Side-chain swaps in a minibinder against the peroxide operon regulator

Target, the Anaerotruncus peroxide operon regulator: MERRNTKQRQLVLEVVRQHGGHISADEVYLKAREIDPSISRGTIYRNLKLLGQSGEIKQVRLPGADQFDVRTDRHDHLICKQCGRLVDVVLPYDEQLDRQLAAQSGCRIDSHQTLFDGLCPKCYARQNQKEEE

Starting minibinder, 84 residues: GYYDYRRFDVDAFRRVLNDMGITDRRTRRRLLRLFAGLFYIIMNLDLEQSDAEVRRHLERAVAEAEDATADDKRAMRAYVDFYF

Modelled complex:
């Protein structure tokens, strides 16, 4: 029982690792079932929660469906309006934004994360190329 | 929990409601609350419990949902089936 749960947790972690980027919970489920056809979505989701709580993976909060990544350092993201790809953005955390918003709103601000909208490098390069013709 | 479990589960909500042909906005909003309660149970039970044990907890919660119609409970069971 405990060894089966440890094996299932390791499977989930390995699927996230082998993907090499951001992966949704449903994608983890589909890939994990290729290895263990008996695994349930419930088991996948609970293990993703535990791996996130332990810091072994990071949950990326997005409109719609959250994604997971073994990279756990703090970073922000850009979603490309053209292709939908998620691009990592590495910026220092701006604690002053939290304090300014708390002062302005009267809320307690525990943290923030930033999702930028824009174009990824590939789509931006294609746009510039088209405009220059 | 650590997650905002409602955000984690949006695709599952949408899939179950669409498969059942539930389009009414008021009904979808009500079911979202009921599904969120089930998802909370899924995410907060001990991992040492088997899928069968987790399913029994969920089925009990469906049966005991006093603010759910028979049709609501049918949708809730479909949601449980999506996970197991």
């Amino acid at each position: 029982m405990e060894r089966r749960n440890t094996k299932q947790r390791q499977l989930v972690l390995e699927v996230v690792r082998q993907h090499g980027g951001h992966i949704s919970a449903d994608e983890v489920y589909l890939k994990a079932r290729e290895i263990d056809p008996s695994i349930s979505r419930g088991t996948i989701y609970r293990n993703l929660k535990l791996l996130g709580q332990s810091g072994e993976i990071k949950q990326v909060r997005l409109p719609g469906a959250d994604q997971f990544d073994v990279r756990t350092d703090r970073h922000d993201h850009l979603i490309c309006k053209q292709c939908g790809r998620l691009v990592d953005v590495v910026l220092p955390y701006d604690e002053q934004l939290d304090r300014q918003l708390a002062a302005q709103s009267g809320c307690r601000i525990d943290s923030h994360q930033t999702l930028f909208d824009g174009l990824c490098p590939k789509c931006y390069a294609r746009q510039n190329q088209k405009e220059e013709e | 929990g650590y997650y905002d479990y409602r955000r984690f589960d949006v695709d599952a909500f949408r899939r179950v409601l669409n498969d059942m042909g539930i389009t009414d906005r008021r009904t979808r909003r009500r079911l979202l609350r009921l599904f969120a309660g089930l998802f909370y149970i899924i995410m907060n039970l001990d991992l040492e419990q088997s899928d069968a044990e987790v399913r029994r907890h969920l089925e009990r919660a469906v049966a005991e949902a006093e603010d759910a119609t028979a049709d609501d409970k049918r949708a809730m069971r479909a949601y449980v089936d999506f996970y197991f």

The site on the target combined a helical patch, mainly Ser40 to Leu50, with a strand-and-loop segment from Gln59 to Phe68. Every structure and effect below came from computer prediction, and none was confirmed by experiment. The starting binder could not be placed reliably on the target. Target residues are labelled as such throughout, and all others belong to the binder.

1. Leucine in place of Ile42, with isoleucine in place of Leu47, was likely beneficial for binding relative to the start. The binder now had a well-defined position: Leu42 in helix 2 and Ile47 in the following loop both rested against target Arg46, and the Leu42 backbone hydrogen-bonded to it. Both swaps changed only side-chain branching, which suggested a better shape fit, though neither could be credited alone. Both were carried forward.

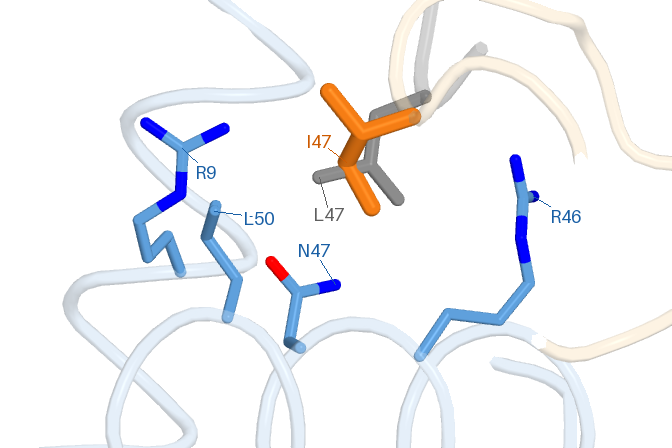
Isoleucine in place of Leu47 near target Arg46 and Leu50, with the old side chain gray, the new one orange and target residues blue. In every panel, a dashed line is a polar contact in that particular model; some don't hold up in repeat predictions, and the text doesn't count them.

2. Introducing tyrosine in place of Phe82 gave a predicted decline in binding. This helix 4 residue kept its contacts with target Arg41 and added a hydrogen bond to it. However, the binder shifted, Tyr3 lost its hydrogen bond to target Gln59, and Glu48 approached the similarly charged target Glu2. Those costs may have outweighed the new bond, and Phe82 stayed.

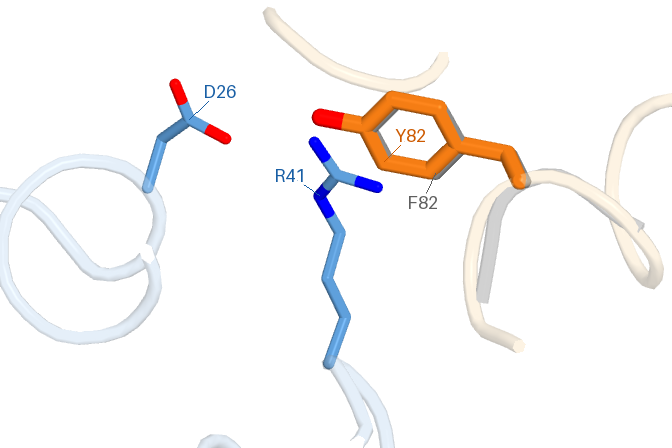
Tyrosine in place of Phe82 near target Asp26 and Arg41, with the old binder laid onto the new pose.

3. With aspartate in place of Met43 and lysine in place of Gln49, the binder was expected to hold on far more loosely than the best design so far. Met43 had lain against target Tyr45, Arg46 and Lys49, while Gln49 only grazed target Arg46. The variant had no dependable placement and was dropped. Burying a carboxylate at 43 was a plausible cause, but a lysine near an arginine could also have hurt.

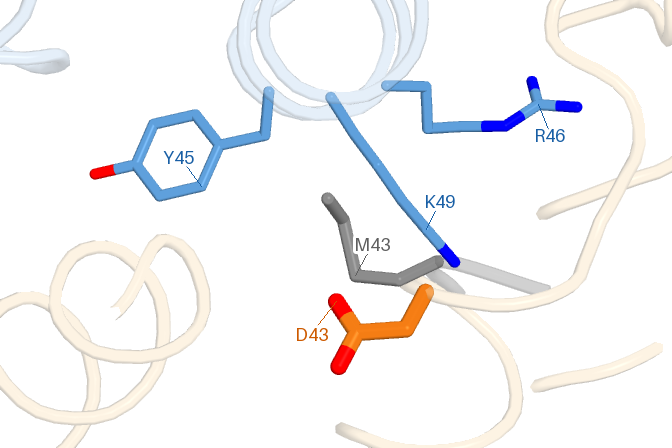
Aspartate in place of Met43, laid onto the earlier pose beside target Tyr45, Arg46 and Lys49.

4. For predicted binding, asparagine in place of Arg7 plus glutamate in place of Arg15 was neutral. Position 7 stayed at the fringe of the target loop. In helix 1, Arg15 had formed a salt bridge with target Asp26 while sitting close to target Arg41, and Glu15 made no lasting contact. Losing an attraction and a repulsion together may have evened out. Neither swap was kept.

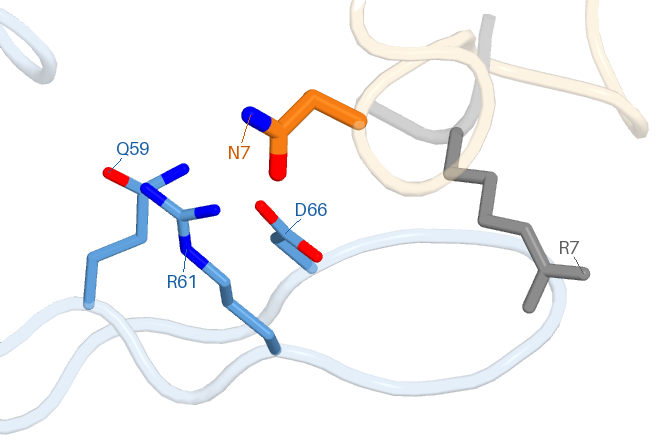
Asparagine in place of Arg7 near target Gln59, Arg61 and Asp66.

5. The computed call for glycine in place of Arg7 and leucine in place of Tyr83 was a large gain. Leu83 in helix 4 kept the backbone hydrogen bonds to target Arg41 and Gly42, but its packing narrowed to target Tyr45. Gly7 made little contact. Nearby, Asp9 moved from target Tyr45 to target Ala65, Asp11 gained packing and a backbone bond with target Gly64, and Tyr3 lost its bond to target Gln59. Glycine's flexibility or leucine's smaller bulk may have let the binder settle more closely. Both swaps were carried forward.

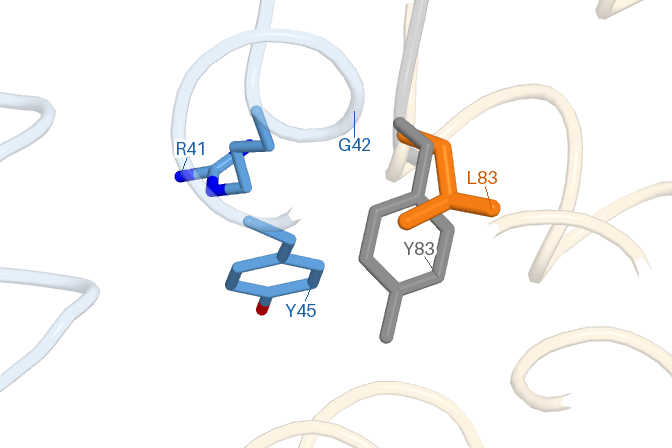
Leucine in place of Tyr83 beside target Arg41, Gly42 and Tyr45.

6. Adding glutamate in place of Leu42 and phenylalanine in place of Ile47 was predicted to make binding far weaker. Leu42 had covered target Gly42, Tyr45 and Arg46, and Ile47 had fitted against target Arg46 and Leu50. No convincing complex remained, perhaps because of a buried charge, an oversized ring or both. The pair was discarded.

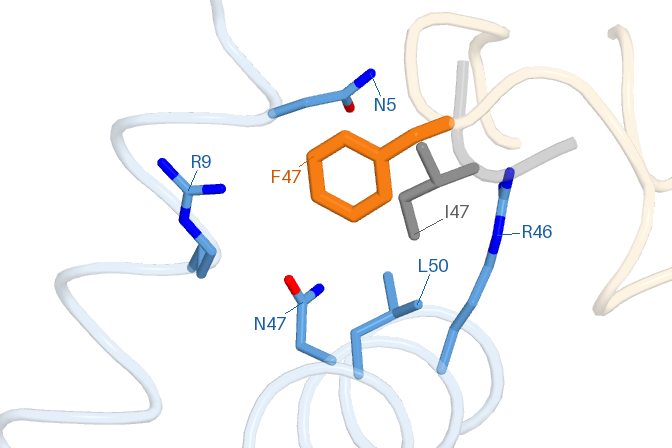
Phenylalanine in place of Ile47 near target Asn5, Arg46 and Leu50.

7. Glutamine in place of Arg14 was likely neutral for binding, relative to the best design so far. Neither side chain at this helix 1 position touched the target consistently, so the lost charge probably mattered little. Arg14 stayed.

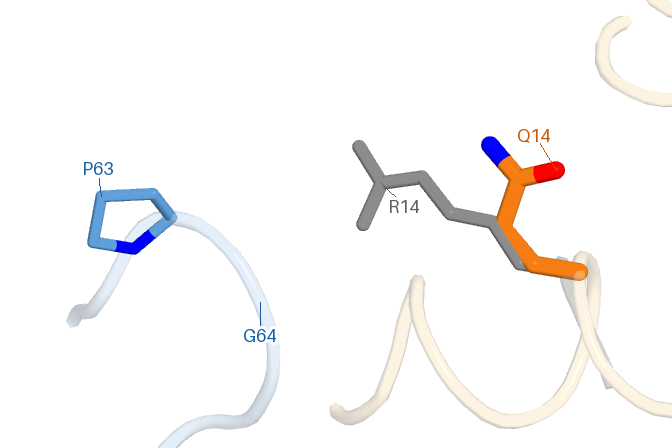
Glutamine in place of Arg14, with target Pro63 and Gly64.

8. Introducing histidine in place of Val10 and tyrosine in place of Asn44 brought a decline in modelled binding. His10 kept the backbone bond to target Gly64 and added packing there, while Tyr44, like the asparagine, only brushed target Lys49. These contacts did not explain the decline, and neither swap was kept.

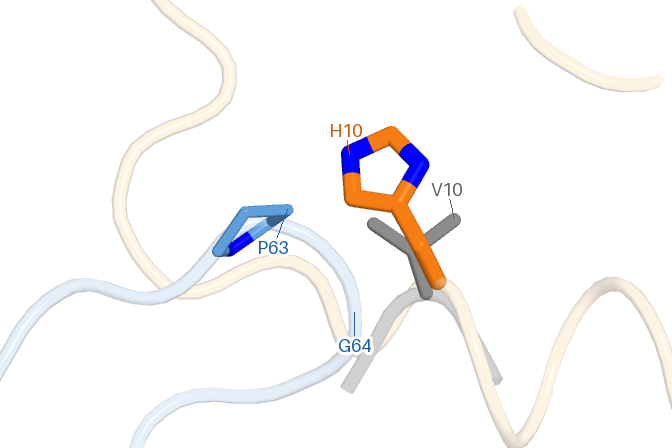
Histidine in place of Val10 beside target Pro63 and Gly64.

9. With aspartate in place of Leu42, the binder was predicted to hold on far more loosely than the best design so far. This swap alone left it without a reliable position. Leucine had covered target Gly42, Tyr45 and Arg46, and a short carboxylate would probably have shed water there without replacing that packing. Even a neighbouring arginine did not make this a good place for an acid, so Leu42 stayed.

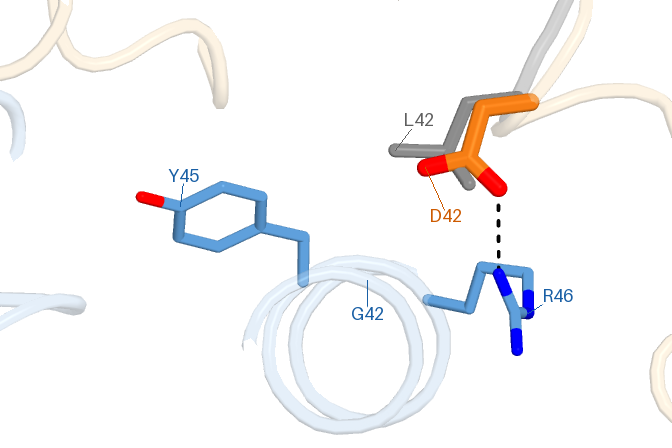
Aspartate in place of Leu42 beside target Gly42, Tyr45 and Arg46.

10. For computed binding, leucine in place of both Phe8 and Asp9 was detrimental. Phe8 had reached from its loop to target Tyr45, Leu48, Lys49, Gln59 and Phe68, with a backbone bond to target Asp66. Leu8 kept only target Tyr45 and Phe68, and Leu9 lost touch with target Ala65. Val10 and Asp11 also lost their backbone bonds to target Gly64, suggesting that the whole segment had loosened. Both swaps were dropped.

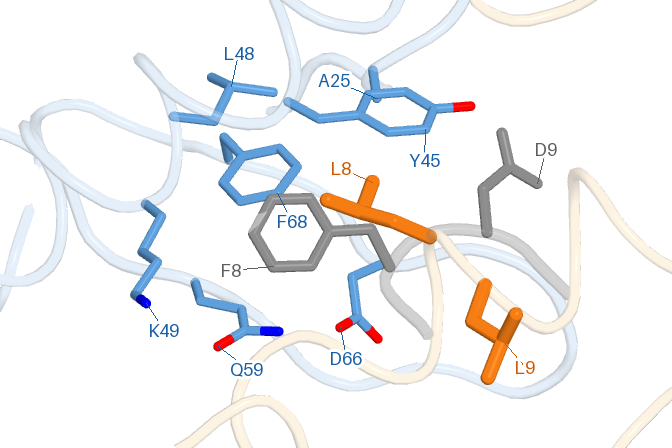
Leucines in place of Phe8 and Asp9 near target Tyr45, Asp66 and Phe68.

11. The predicted call for arginine in place of Asp11 was a loss. Asp11 had sat against target Gly64 and bonded to its backbone, whereas Arg11 hardly reached it. Gly7 gained a backbone bond to target Asp66, but Asp9 and Leu42 each lost some packing. A long, positive side chain may have suited this close approach poorly, and Asp11 stayed.

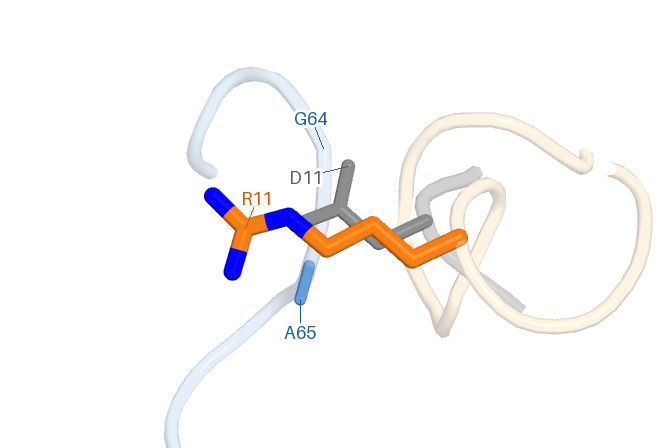
Arginine in place of Asp11 beside target Gly64 and Ala65.

12. Adding threonine in place of Asp9 and tyrosine in place of Asp11 was expected to make binding far weaker. Neither new residue kept a stable contact, and the backbone bonds from Phe8 to target Asp66 and from Val10 to target Gly64 disappeared as well. The segment seemed to have peeled away from the target loop. The pair was discarded.

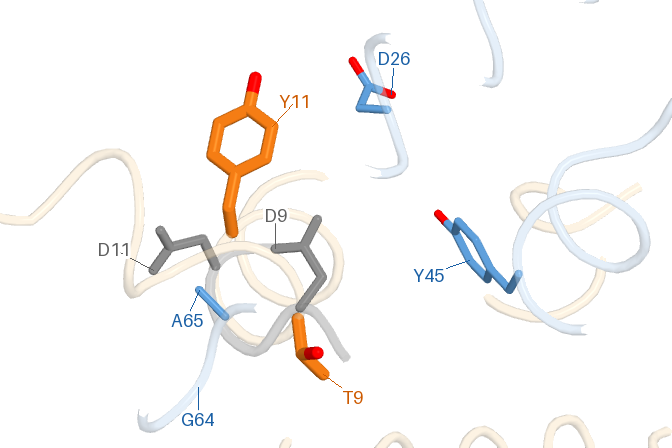
Threonine in place of Asp9 and tyrosine in place of Asp11 near target Tyr45, Gly64 and Ala65.

13. Tryptophan in place of Tyr3, with aspartate in place of Leu42, was likely very detrimental to binding. Tyr3 had leaned on target Pro63, but the variant could not be placed with any certainty and was dropped. Asp42 alone had done the same in step 9, so little could be learned about the tryptophan.

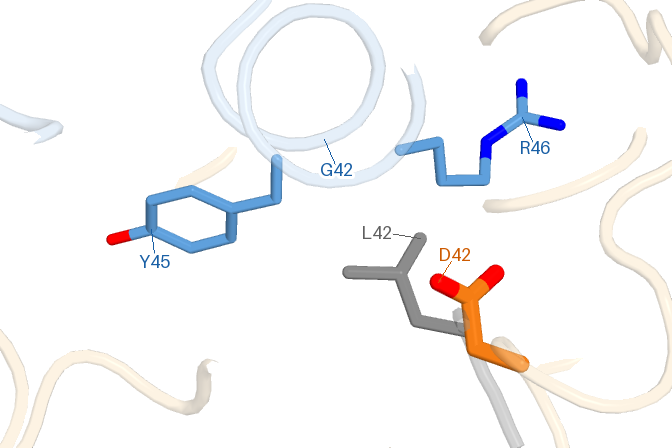
Aspartate in place of Leu42, laid onto the earlier pose beside target Gly42, Tyr45 and Arg46.

14. Introducing aspartate in place of Thr69 gave no real shift in predicted binding. This loop position lay away from the target with either residue, which probably explained its tolerance of a new charge. Thr69 was retained.

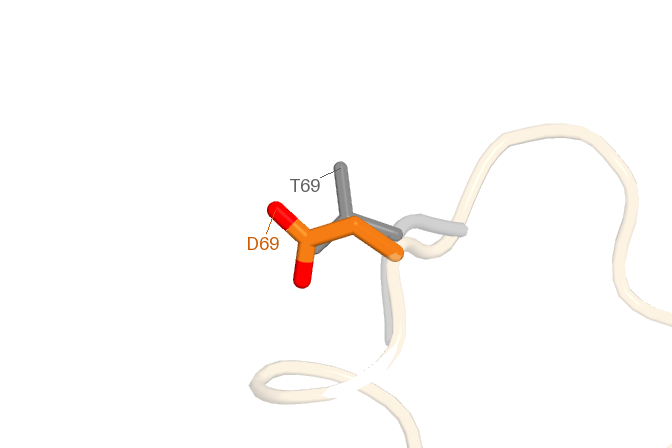
Aspartate in place of Thr69, with no target residue close enough to draw.

15. With asparagine in place of both Asp11 and Met43, the modelled binder held on far more loosely than the best design so far. Asn11 preserved the contacts with target Gly64. Asn43 still engaged target Lys49 but no longer covered target Tyr45 or Arg46, and Phe8 lost much of its packing, despite new contacts from its neighbours. That pointed to lost nonpolar surface at 43, although the swaps were not separated. Neither was kept.

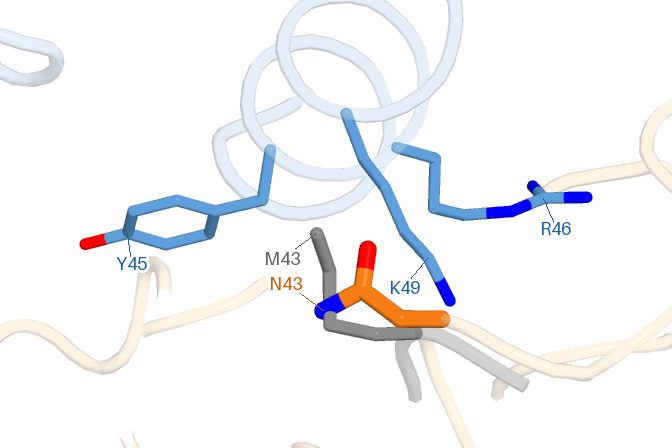
Asparagine in place of Met43 beside target Tyr45, Arg46 and Lys49.

16. For predicted binding, tyrosine in place of Asp11 plus serine in place of Gln49 was strongly detrimental. Tyr11 lay against target Ala65 and gave up the backbone bond to target Gly64, while Ser49 lost the backbone hydrogen bond to target Arg46. New contacts from Val10 and Leu42 apparently did not make up for losses on both parts of the site. The pair was dropped.

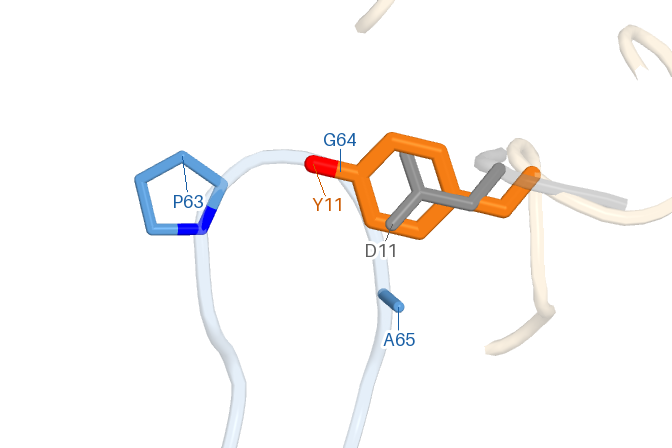
Tyrosine in place of Asp11 near target Pro63, Gly64 and Ala65.

17. The computed call for leucine in place of Tyr79 was no change. Tyr79 in helix 4 had only skimmed target Tyr45, and Leu79 made no persistent contact. Asp9 and Asn44 gained hydrogen bonds to the target while Phe8 lost some packing, with no evident net effect. Tyr79 stayed.

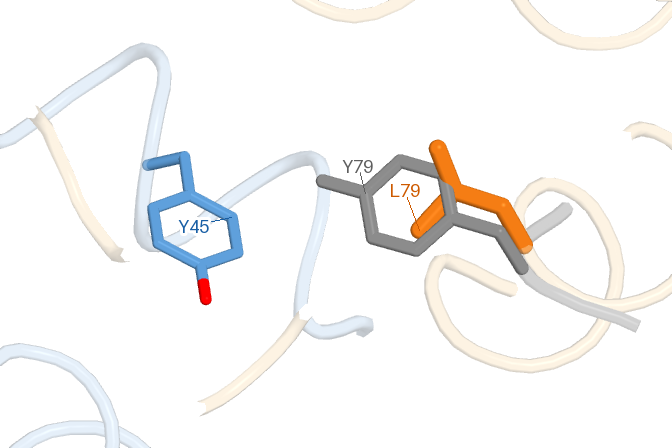
Leucine in place of Tyr79 near target Tyr45.

18. Adding leucine in place of Met43 was predicted to make binding tighter. Leu43 covered the same target residues, Tyr45, Arg46 and Lys49, and kept the backbone bond to the last. Asp9 left target Ala65 to pack against and hydrogen-bond with target Tyr45, Leu42 gained a backbone bond to target Arg46, and Phe84 lost contact with target Ser40. Leucine, nonpolar like methionine but less flexible, may have filled the space at a lower cost in lost motion. It was carried forward.

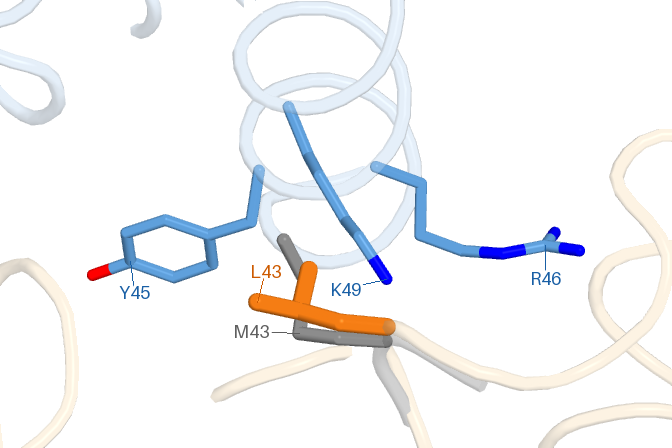
Leucine in place of Met43 beside target Tyr45, Arg46 and Lys49.

19. Glutamine in place of Phe8, with histidine in place of Glu48, was likely detrimental to binding relative to the best design so far. Gln8 lost the packing against target Phe68 and the backbone bond to target Asp66, and His48 lost the hydrogen bond to target Asn5. Either could have accounted for the decline, and neither was kept.

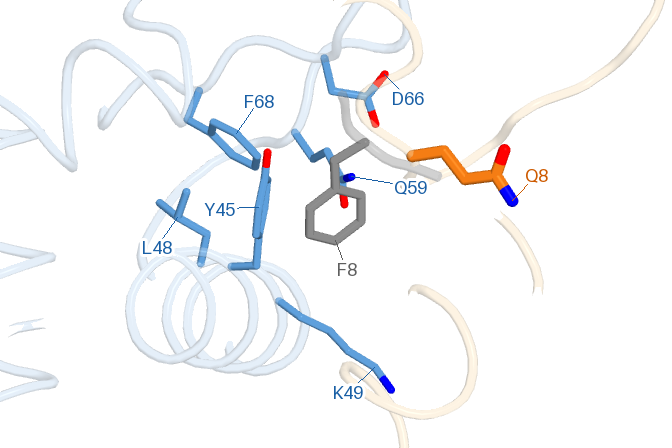
Glutamine in place of Phe8 near target Tyr45, Asp66 and Phe68.

The best design overall came from step 18. It carried Gly7, Leu42, Leu43, Ile47 and Leu83, had a confidently modelled interface, and was predicted to bind far better than the start.

Final sequence: GYYDYRGFDVDAFRRVLNDMGITDRRTRRRLLRLFAGLFYILLNLDIEQSDAEVRRHLERAVAEAEDATADDKRAMRAYVDFLF

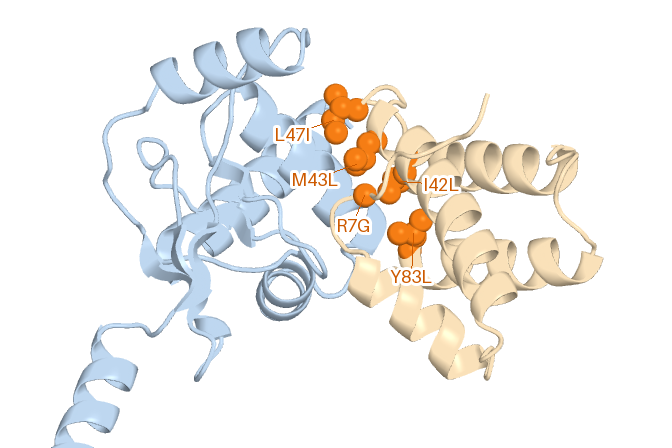
The final complex, with the target pale blue, the binder pale orange and side chains that differ from the start as orange spheres.

The predictions favored aliphatic side chains against the target helix: Leu42 and Leu43 over target Tyr45 and Arg46, Ile47 against target Arg46, and Leu83 against target Tyr45. Shape seemed to matter as well as hydrophobicity, though only Leu43 showed its benefit in a single swap. Backbone hydrogen bonds surrounded this patch, running from the loop after helix 2 to target Arg46, and from Phe82 and Leu83 to target Arg41.

Along the target loop, the predictions favored glycine at 7 (which arrived together with Leu83), an aromatic ring at 8 against target Phe68, and the compact Asp9, Val10 and Asp11. That arrangement paired the binder's backbone with target Gly64 and Asp66.

The clearest thing to avoid was an acid at 42, despite the positive target residues nearby. Tyrosine at 82 and large side chains at 11 were also disfavored, as were polar residues at 43 and nonaromatic ones at 8, although those last two rested on paired swaps. The swaps tried at 14, 69 and 79, all with little or no target contact, left predicted binding about the same.